# Fitting a nanobody to an ArsR family regulator

A phenylalanine sits on one helix of this target, with a histidine a turn away and an arginine on another helix. The target is an ArsR family transcriptional regulator from Methylobacteriaceae, and the binder is a nanobody.

Target sequence: MNDDAALSMLVALAQETRLAVLLTLLRHLPDGVSAGRLAEAVGCAPSTLSFHVQHLAGAGLVRSHRQAQSVVYFAVPDTVGGLTTFLTRECCQGRPESCGLPPVGRMTQGQGCS

Starting nanobody: QVQLQESGGGLVQAGGSLRLSCAASGRTSSLRIMGWFRQAPGKEREFVATVDWKSGATVYADFVKGRFTLSRDNAKNMVYLQMNSLKPEDTAVYYCGAEVAPSGSGGLRSDVYWGQGTQVTVSS

Here is the predicted structure of the unmutated complex.
């Protein structure tokens, strides 16, 4: 992941609704969430959701799939993993435990994504 | 609190170019993101390109593939979309959209505003 891609993702996530959308979609993987259900889940109007979810899609954090007359959205987990790696690759001269992170290659199961 | 006015749409032949403009007025000191979306009849509004107002970082939809270029003029609170190599598939109403911080300084919370739209028609 290059710096421009990471910057786009960070800009996309620096908003309450977009963060809630991504977290909601991550919790539903491998299934998607319809546009209508997603708007209800995050508490916004459909046109406001469209603005935010399309911004996330433009940053590569979300993808869509058309099912009949509905649009279903999915988080892209590889992209989220790539951002996490990007943020930690320079951490403490390659010593993530010095930054309060688990050692590389060993992640604590059951901790929330944050 | 923010008004958006698009201009520059019109009819153009395939392979041609158009330049869209969007001017923001009102509470523009709180602009966070500004950019372009489009909507063809019977379809959802589709992301085209946005720019972060503070950093200048731009994001483009995959279908743009270098054909469109987003630029901005911070002093005039304007964004521009230069559209080259236009195809009939680009025919749509193009909307300027803006994300604005709420008046209460609600942290990461934002409001979204839309312009009236400008028609772009690409004939074969």
């Amino acid at each position: 992941m290059n710096d421009d891609a990471a910057l786009s993702m960070l800009v996309a996530l620096a908003q309450e609704t977009r963060l809630a959308v991504l977290l909601t979609l991550l919790r539903h993987l491998p299934d998607g969430v319809s546009a209508g259900r997603l708007a209800e889940a995050v508490g916004c109007a459909p046109s406001t959701l469209s603005f935010h979810v399309q911004h996330l899609a433009g940053a590569g954090l979300v993808r869509s799939h058309r099912q009949a007359q509905s649009v279903v959205y999915f988080a892209v987990p590889d992209t989220v993993g790539g951002l996490t790696t990007f943020l930690t690759r320079e951490c403490c001269q390659g010593r993530p435990e010095s930054c309060g992170l688990p050692p590389v290659g060993r992640m604590t199961q059951g901790q929330g994504c944050s | 609190q923010v008004q958006l006015q698009e201009s520059g749409g019109g009819l153009v032949q395939a392979g041609g170019s158009l330049r869209l403009s969007c001017a923001a007025s009102g509470r523009t000191s709180s602009l966070r993101i500004m950019g372009w979306f489009r909507q063809a009849p019977g379809k959802e509004r589709e992301f085209v390109a946005t720019v972060d107002w503070k950093s200048g970082a731009t994001v483009y939809a995959d279908f743009v593939k270098g054909r469109f270029t987003l630029s901005r003029d911070n002093a005039k609170n304007m964004v521009y979309l230069q559209m080259n190599s236009l195809k009939p598939e680009d025919t749509a109403v193009y909307y300027c959209g803006a994300e604005v911080a709420p008046s209460g300084s609600g942290g990461l919370r934002s409001d979204v505003y839309w312009g009236q739209g400008t028609q772009v028609t690409v004939s074969s």

All structures are computed, and whether a change helps or hurts binding is predicted, never measured. Numbering runs sequentially along each chain, without an antibody scheme. Each mutant alters the nanobody and is compared with the incumbent, the best design so far.

At the start, the nanobody's Phe37, Glu99, Val112 and Trp114 surround target Phe51, and Glu99 also forms a salt bridge with target Arg18.

## CDR3 and CDR1

Problem. What does serine in place of Arg109 do in CDR3?

Solution. The change is predicted to be neutral and is not kept. Both residues only graze target Gln15 and Glu16, so the positive charge seems to contribute little.

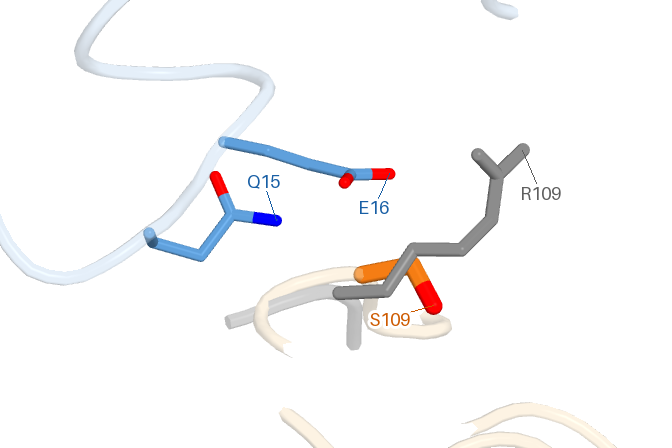
Serine in place of Arg109 near target Gln15 and Glu16, with the old side chain gray, the new one orange and target residues blue. In every panel, a dashed line is a polar contact in that particular model; some don't hold up in repeat predictions, and the text doesn't count them.

Problem. How does threonine in place of Ile33 fare in CDR1?

Solution. Binding is expected to stay about the same, so isoleucine remains. Isoleucine rests on target His55, whereas threonine, also branched, rests on target Phe51. One contact may offset the other.

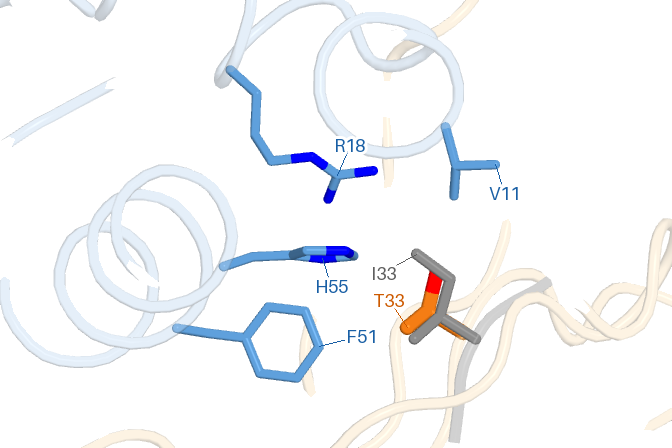
Threonine in place of Ile33, with target Phe51 and His55.

Problem. What follows from tyrosine in place of Leu108 in CDR3?

Solution. This is computed to be neutral, and the incumbent stands. Leucine lies against target Ala14 and Gln15 and makes a backbone hydrogen bond with target Glu16. Tyrosine merely brushes Glu16, suggesting those contacts are dispensable.

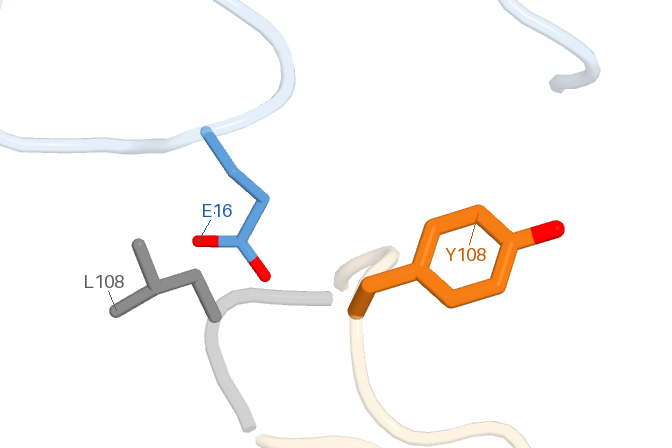
Tyrosine in place of Leu108 near target Glu16, with the old binder laid onto the new pose.

Problem. And tyrosine in place of nearby Ser110?

Solution. The mutant is expected to be a weaker binder and is dropped. Serine hydrogen-bonds to target Gln15, while the mutant cannot be placed reliably on the target. The ring may be too large here.

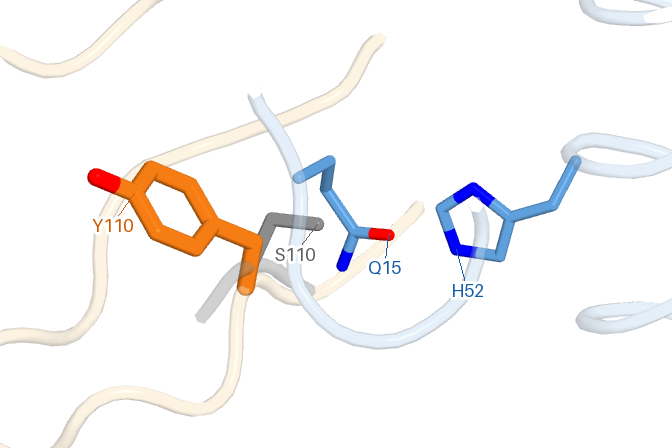
Tyrosine in place of Ser110, laid onto the earlier pose beside target Gln15 and His52.

## CDR2 and CDR1

Problem. What comes of tryptophan in place of Asp52 in CDR2?

Solution. The change is predicted to be beneficial, making this mutant the incumbent. Aspartate hardly reaches target Val11, but tryptophan covers both Val11 and Ala12, nonpolar residues that plausibly suit a broad ring better than a charge. The nanobody's Thr50 also gains a hydrogen bond to target His55.

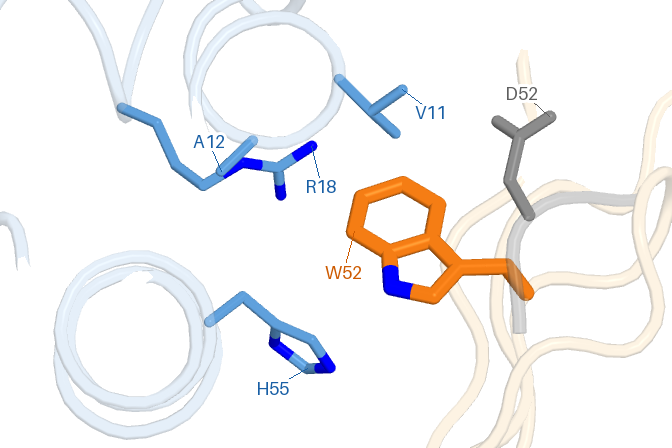
Tryptophan in place of Asp52, with target Val11, Ala12, Arg18 and His55.

Problem. How does lysine in place of Arg32 compare in CDR1?

Solution. It is computed to be favorable and is carried forward. Arginine skims target Ala14, whereas lysine sits near the like charge of target Arg18, which cannot explain a gain. The benefit may be indirect: Trp52 now also leans on target His55, although Leu108 loosens from target Gln15 and Glu16.

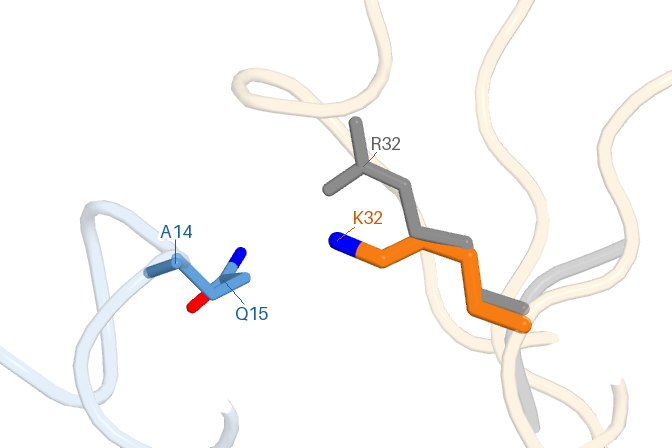
Lysine in place of Arg32, with target Ala14 and Gln15.

Problem. What happens with tyrosine in place of Trp52?

Solution. A weaker binder is expected, so tryptophan stays. Tyrosine keeps target Val11 but gives up Ala12 and His55, probably because its ring spans less surface. Framework Trp114 also loses a hydrogen bond to target Ser47.

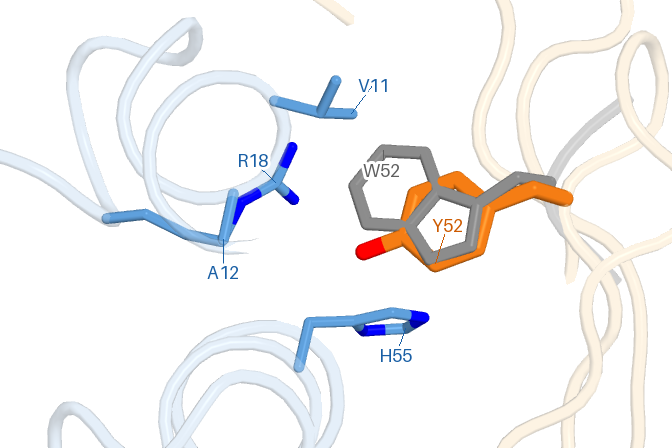
Tyrosine in place of Trp52, with target Val11, Ala12, Arg18 and His55.

Problem. What about tryptophan in place of Lys32?

Solution. The change is predicted to be strongly deleterious and is discarded. It removes the like charge near target Arg18, yet no dependable binding arrangement emerges. A rigid ring may not fit where flexible side chains do.

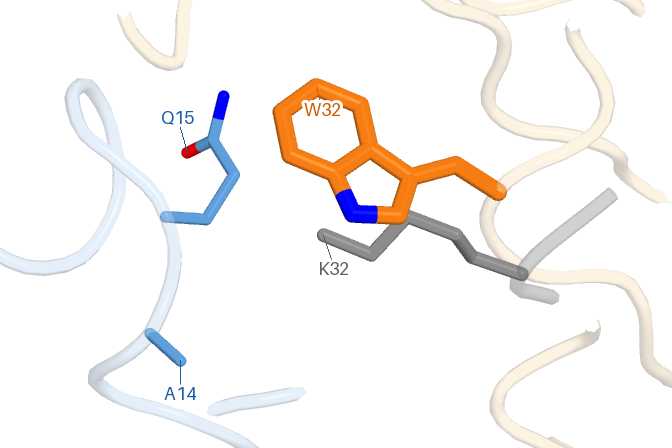
Tryptophan in place of Lys32, with target Ala14 and Gln15.

## Along CDR3

Problem. What is the effect of isoleucine in place of Leu108?

Solution. It is computed to be neutral, and leucine stays. In this incumbent, leucine only skirts target Ala14, Gln15 and Glu16. Isoleucine makes the backbone hydrogen bond with Glu16, apparently to little advantage.

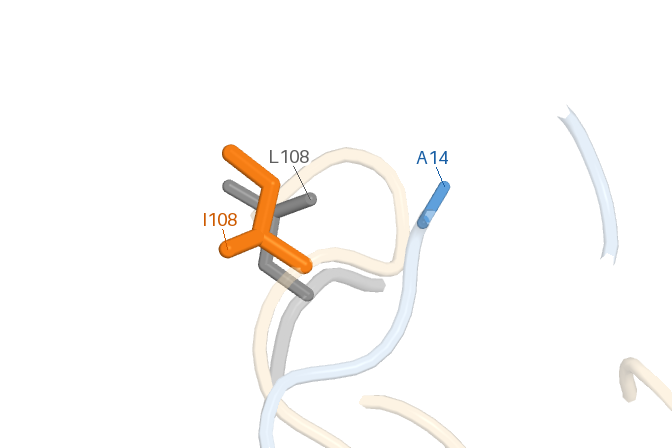
Isoleucine in place of Leu108, with target Ala14.

Problem. How does tyrosine in place of Ala98 fare at the base of CDR3?

Solution. The mutant is expected to be a much weaker binder and is set aside. Alanine lightly touches target Phe51, while tyrosine finds no lasting partner. The nanobody shifts, parting Trp114 from target Ser47 and Phe51, and Val112 from target Thr48. The added bulk probably disturbs this packing.

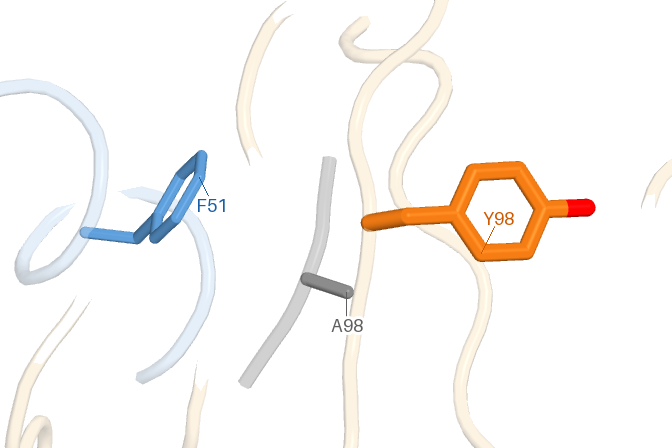
Tyrosine in place of Ala98, with target Phe51.

Problem. What does tyrosine in place of Ser110 do now that Trp52 and Lys32 are present?

Solution. It is computed to be highly unfavorable, so serine stays. Again a hydrogen bond to target Gln15 gives way to an uncertain placement of the whole nanobody.

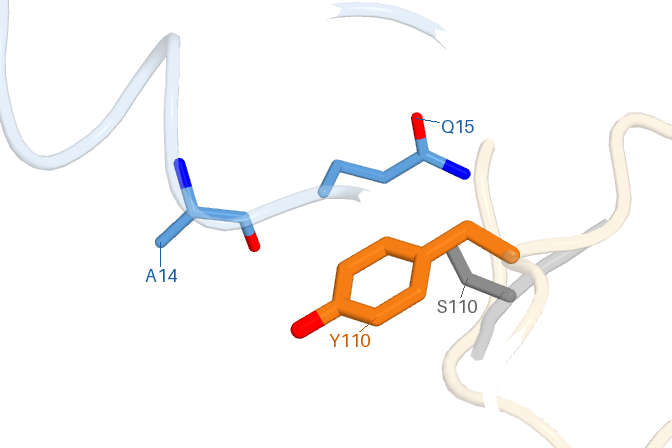
Tyrosine in place of Ser110, laid onto the earlier pose beside target Ala14 and Gln15.

## Around the target's His55 and Phe51

Problem. What results from serine in place of Thr50 in CDR2?

Solution. The change is predicted to be beneficial and joins the incumbent. Both residues touch target His55 and hydrogen-bond to it, so the methyl group appears unnecessary. Framework Arg45 leaves target Ser47, but the contacts do not account for the gain.

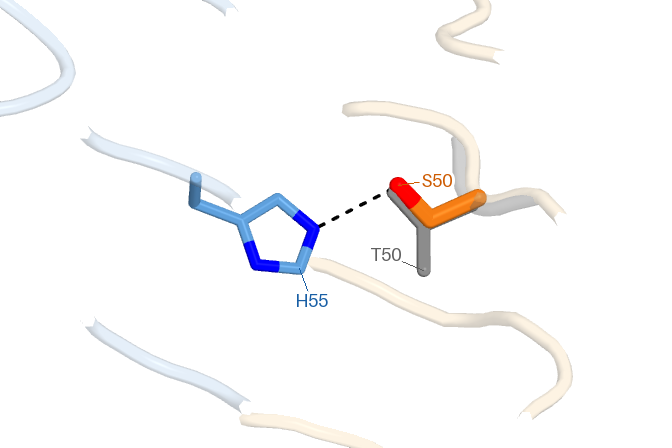
Serine in place of Thr50, with target His55.

Problem. How does isoleucine in place of Leu108 compare on this background?

Solution. The prediction is again neutral, and the incumbent holds. Contact with target Ala14 goes, while the bond with target Glu16 survives, as it can when only backbone atoms are involved.

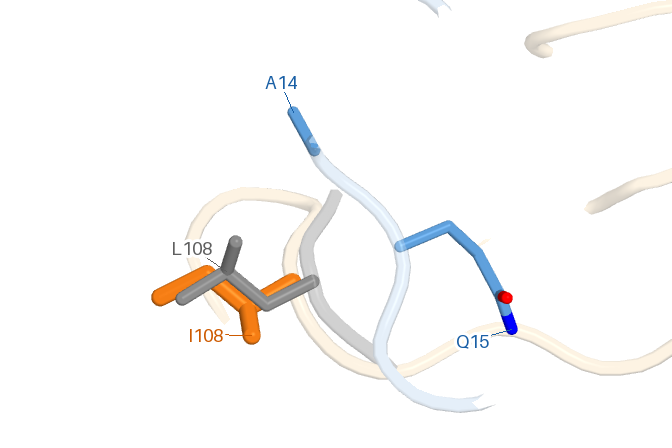
Isoleucine in place of Leu108, with target Ala14 and Gln15.

Problem. What does phenylalanine in place of Val112 do in CDR3?

Solution. A far weaker binder is expected, so valine remains. Both residues press against target Thr48 and Phe51, but the mutant loses a backbone hydrogen bond between Ser110 and target Gln15. The ring may crowd the loop.

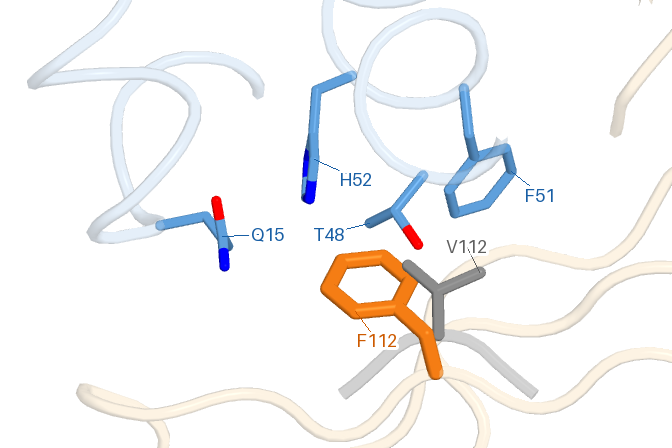
Phenylalanine in place of Val112, with target Gln15, Thr48, Phe51 and His52.

Problem. What follows from serine in place of Ile33?

Solution. It is computed to be very unfavorable and is not kept. Isoleucine now nestles against both target Phe51 and His55, which serine scarcely reaches, and Lys32 loses a hydrogen bond to the backbone of target Ala14. Since threonine was tolerated earlier, some branched bulk seems to matter.

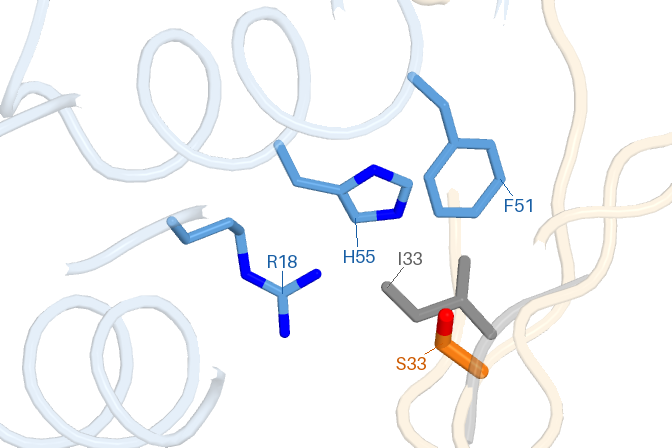
Serine in place of Ile33, with target Arg18, Phe51 and His55.

Problem. How does leucine in place of Trp52 fare?

Solution. The change is predicted to be strongly deleterious, and tryptophan stays. Leucine holds target Val11 but not Ala12 or His55. The nanobody shifts, and Ile33 comes off target Phe51. Being nonpolar does not appear to be enough.

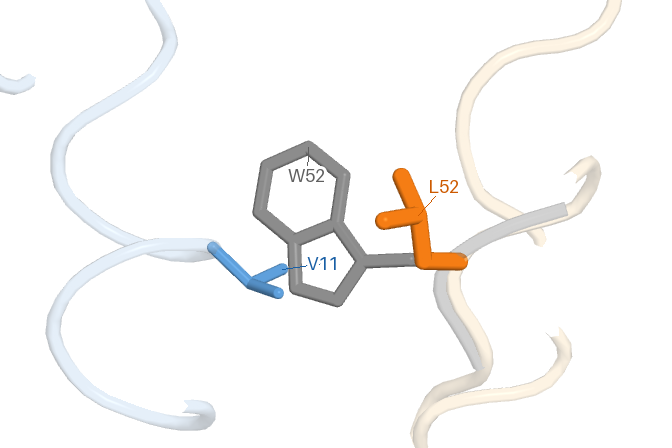
Leucine in place of Trp52 near target Val11, with the old binder laid onto the new pose.

Problem. What happens with tyrosine in place of Val112?

Solution. This mutant is expected to bind much more weakly and is dropped. Tyrosine keeps target Thr48 and Phe51 and adds hydrogen bonds to target Gln15 and His52. However, Ser110 loses its bonds to Gln15, and Leu108 its backbone bond with target Glu16. As with phenylalanine, a ring seems to displace the loop.

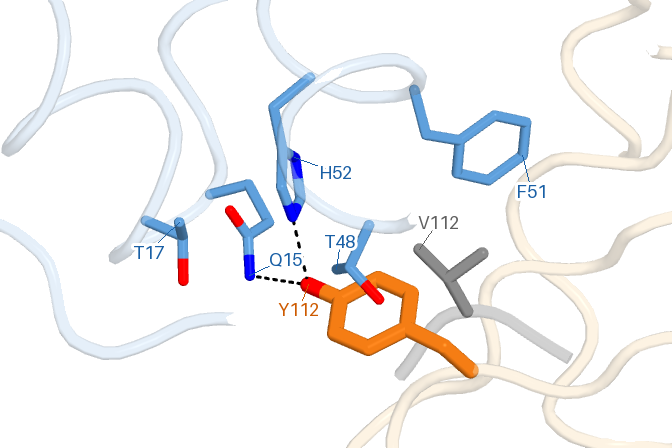
Tyrosine in place of Val112, with target Gln15, Thr48, Phe51 and His52.

## CDR2 and the middle of CDR3

Problem. What comes of threonine in place of Trp52?

Solution. It is computed to be highly unfavorable, leaving the incumbent unchanged. Threonine only grazes target Val11 and misses Ala12 and His55. Gains elsewhere, such as Val59 against target Gly58, apparently cannot replace the large ring.

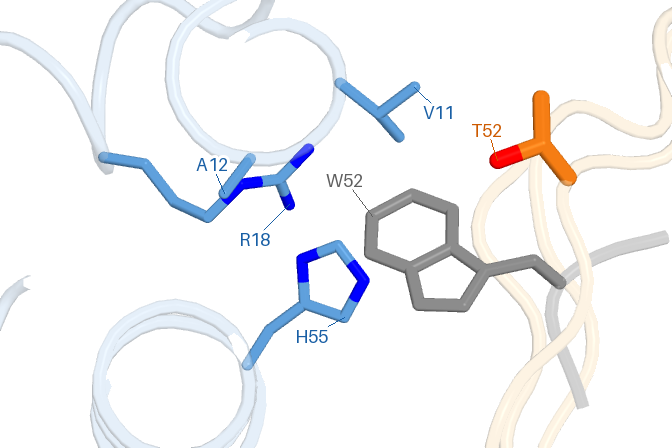
Threonine in place of Trp52, with target Val11, Ala12, Arg18 and His55.

Problem. What is the effect of valine in place of Pro102 in CDR3?

Solution. The mutant is expected to be a stronger binder and becomes the incumbent. Neither residue steadily touches the target, and the hydrogen bonds from Lys32 to target Ala14 and from the Ser110 backbone to target Gln15 disappear. The contacts leave the gain unexplained, though removing proline may let the loop relax.

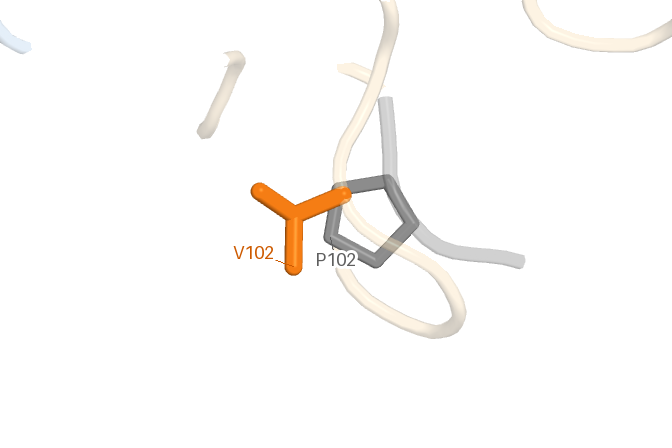
Valine in place of Pro102, with no target residue close enough to be drawn.

## What the target wants

The best design carries Lys32, Ser50, Trp52 and Val102. It is predicted to bind far more strongly than the starting nanobody, with a confidently modelled interface.

Final nanobody: QVQLQESGGGLVQAGGSLRLSCAASGRTSSLKIMGWFRQAPGKEREFVASVWWKSGATVYADFVKGRFTLSRDNAKNMVYLQMNSLKPEDTAVYYCGAEVAVSGSGGLRSDVYWGQGTQVTVSS

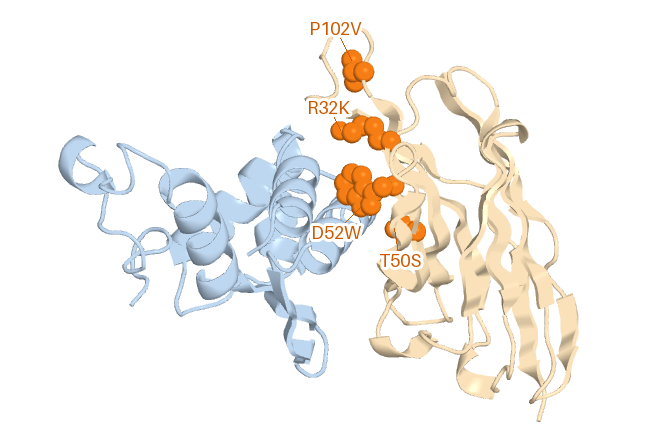
The final complex, with the target pale blue, the nanobody pale orange and side chains that differ from the start as orange spheres.

The predictions favor tryptophan at nanobody position 52, spanning target Val11, Ala12 and His55, with a small hydroxyl side chain at 50 bonding to His55. Around target Phe51, they favor a branched residue at 33 and compact ones at 98 and 112. Phe37, Glu99 and Trp114 complete that cluster and Glu99 pairs with target Arg18, although these positions were never varied.

Serine suits nanobody position 110, facing target Gln15, while 108 and 109 tolerate the changes tried. Lysine at 32 and valine at 102 are preferred for less clear reasons. The predictions argue against smaller side chains at 52, serine at 33, and aromatic rings at 32, 98, 110 or 112, even when a ring brings new hydrogen bonds.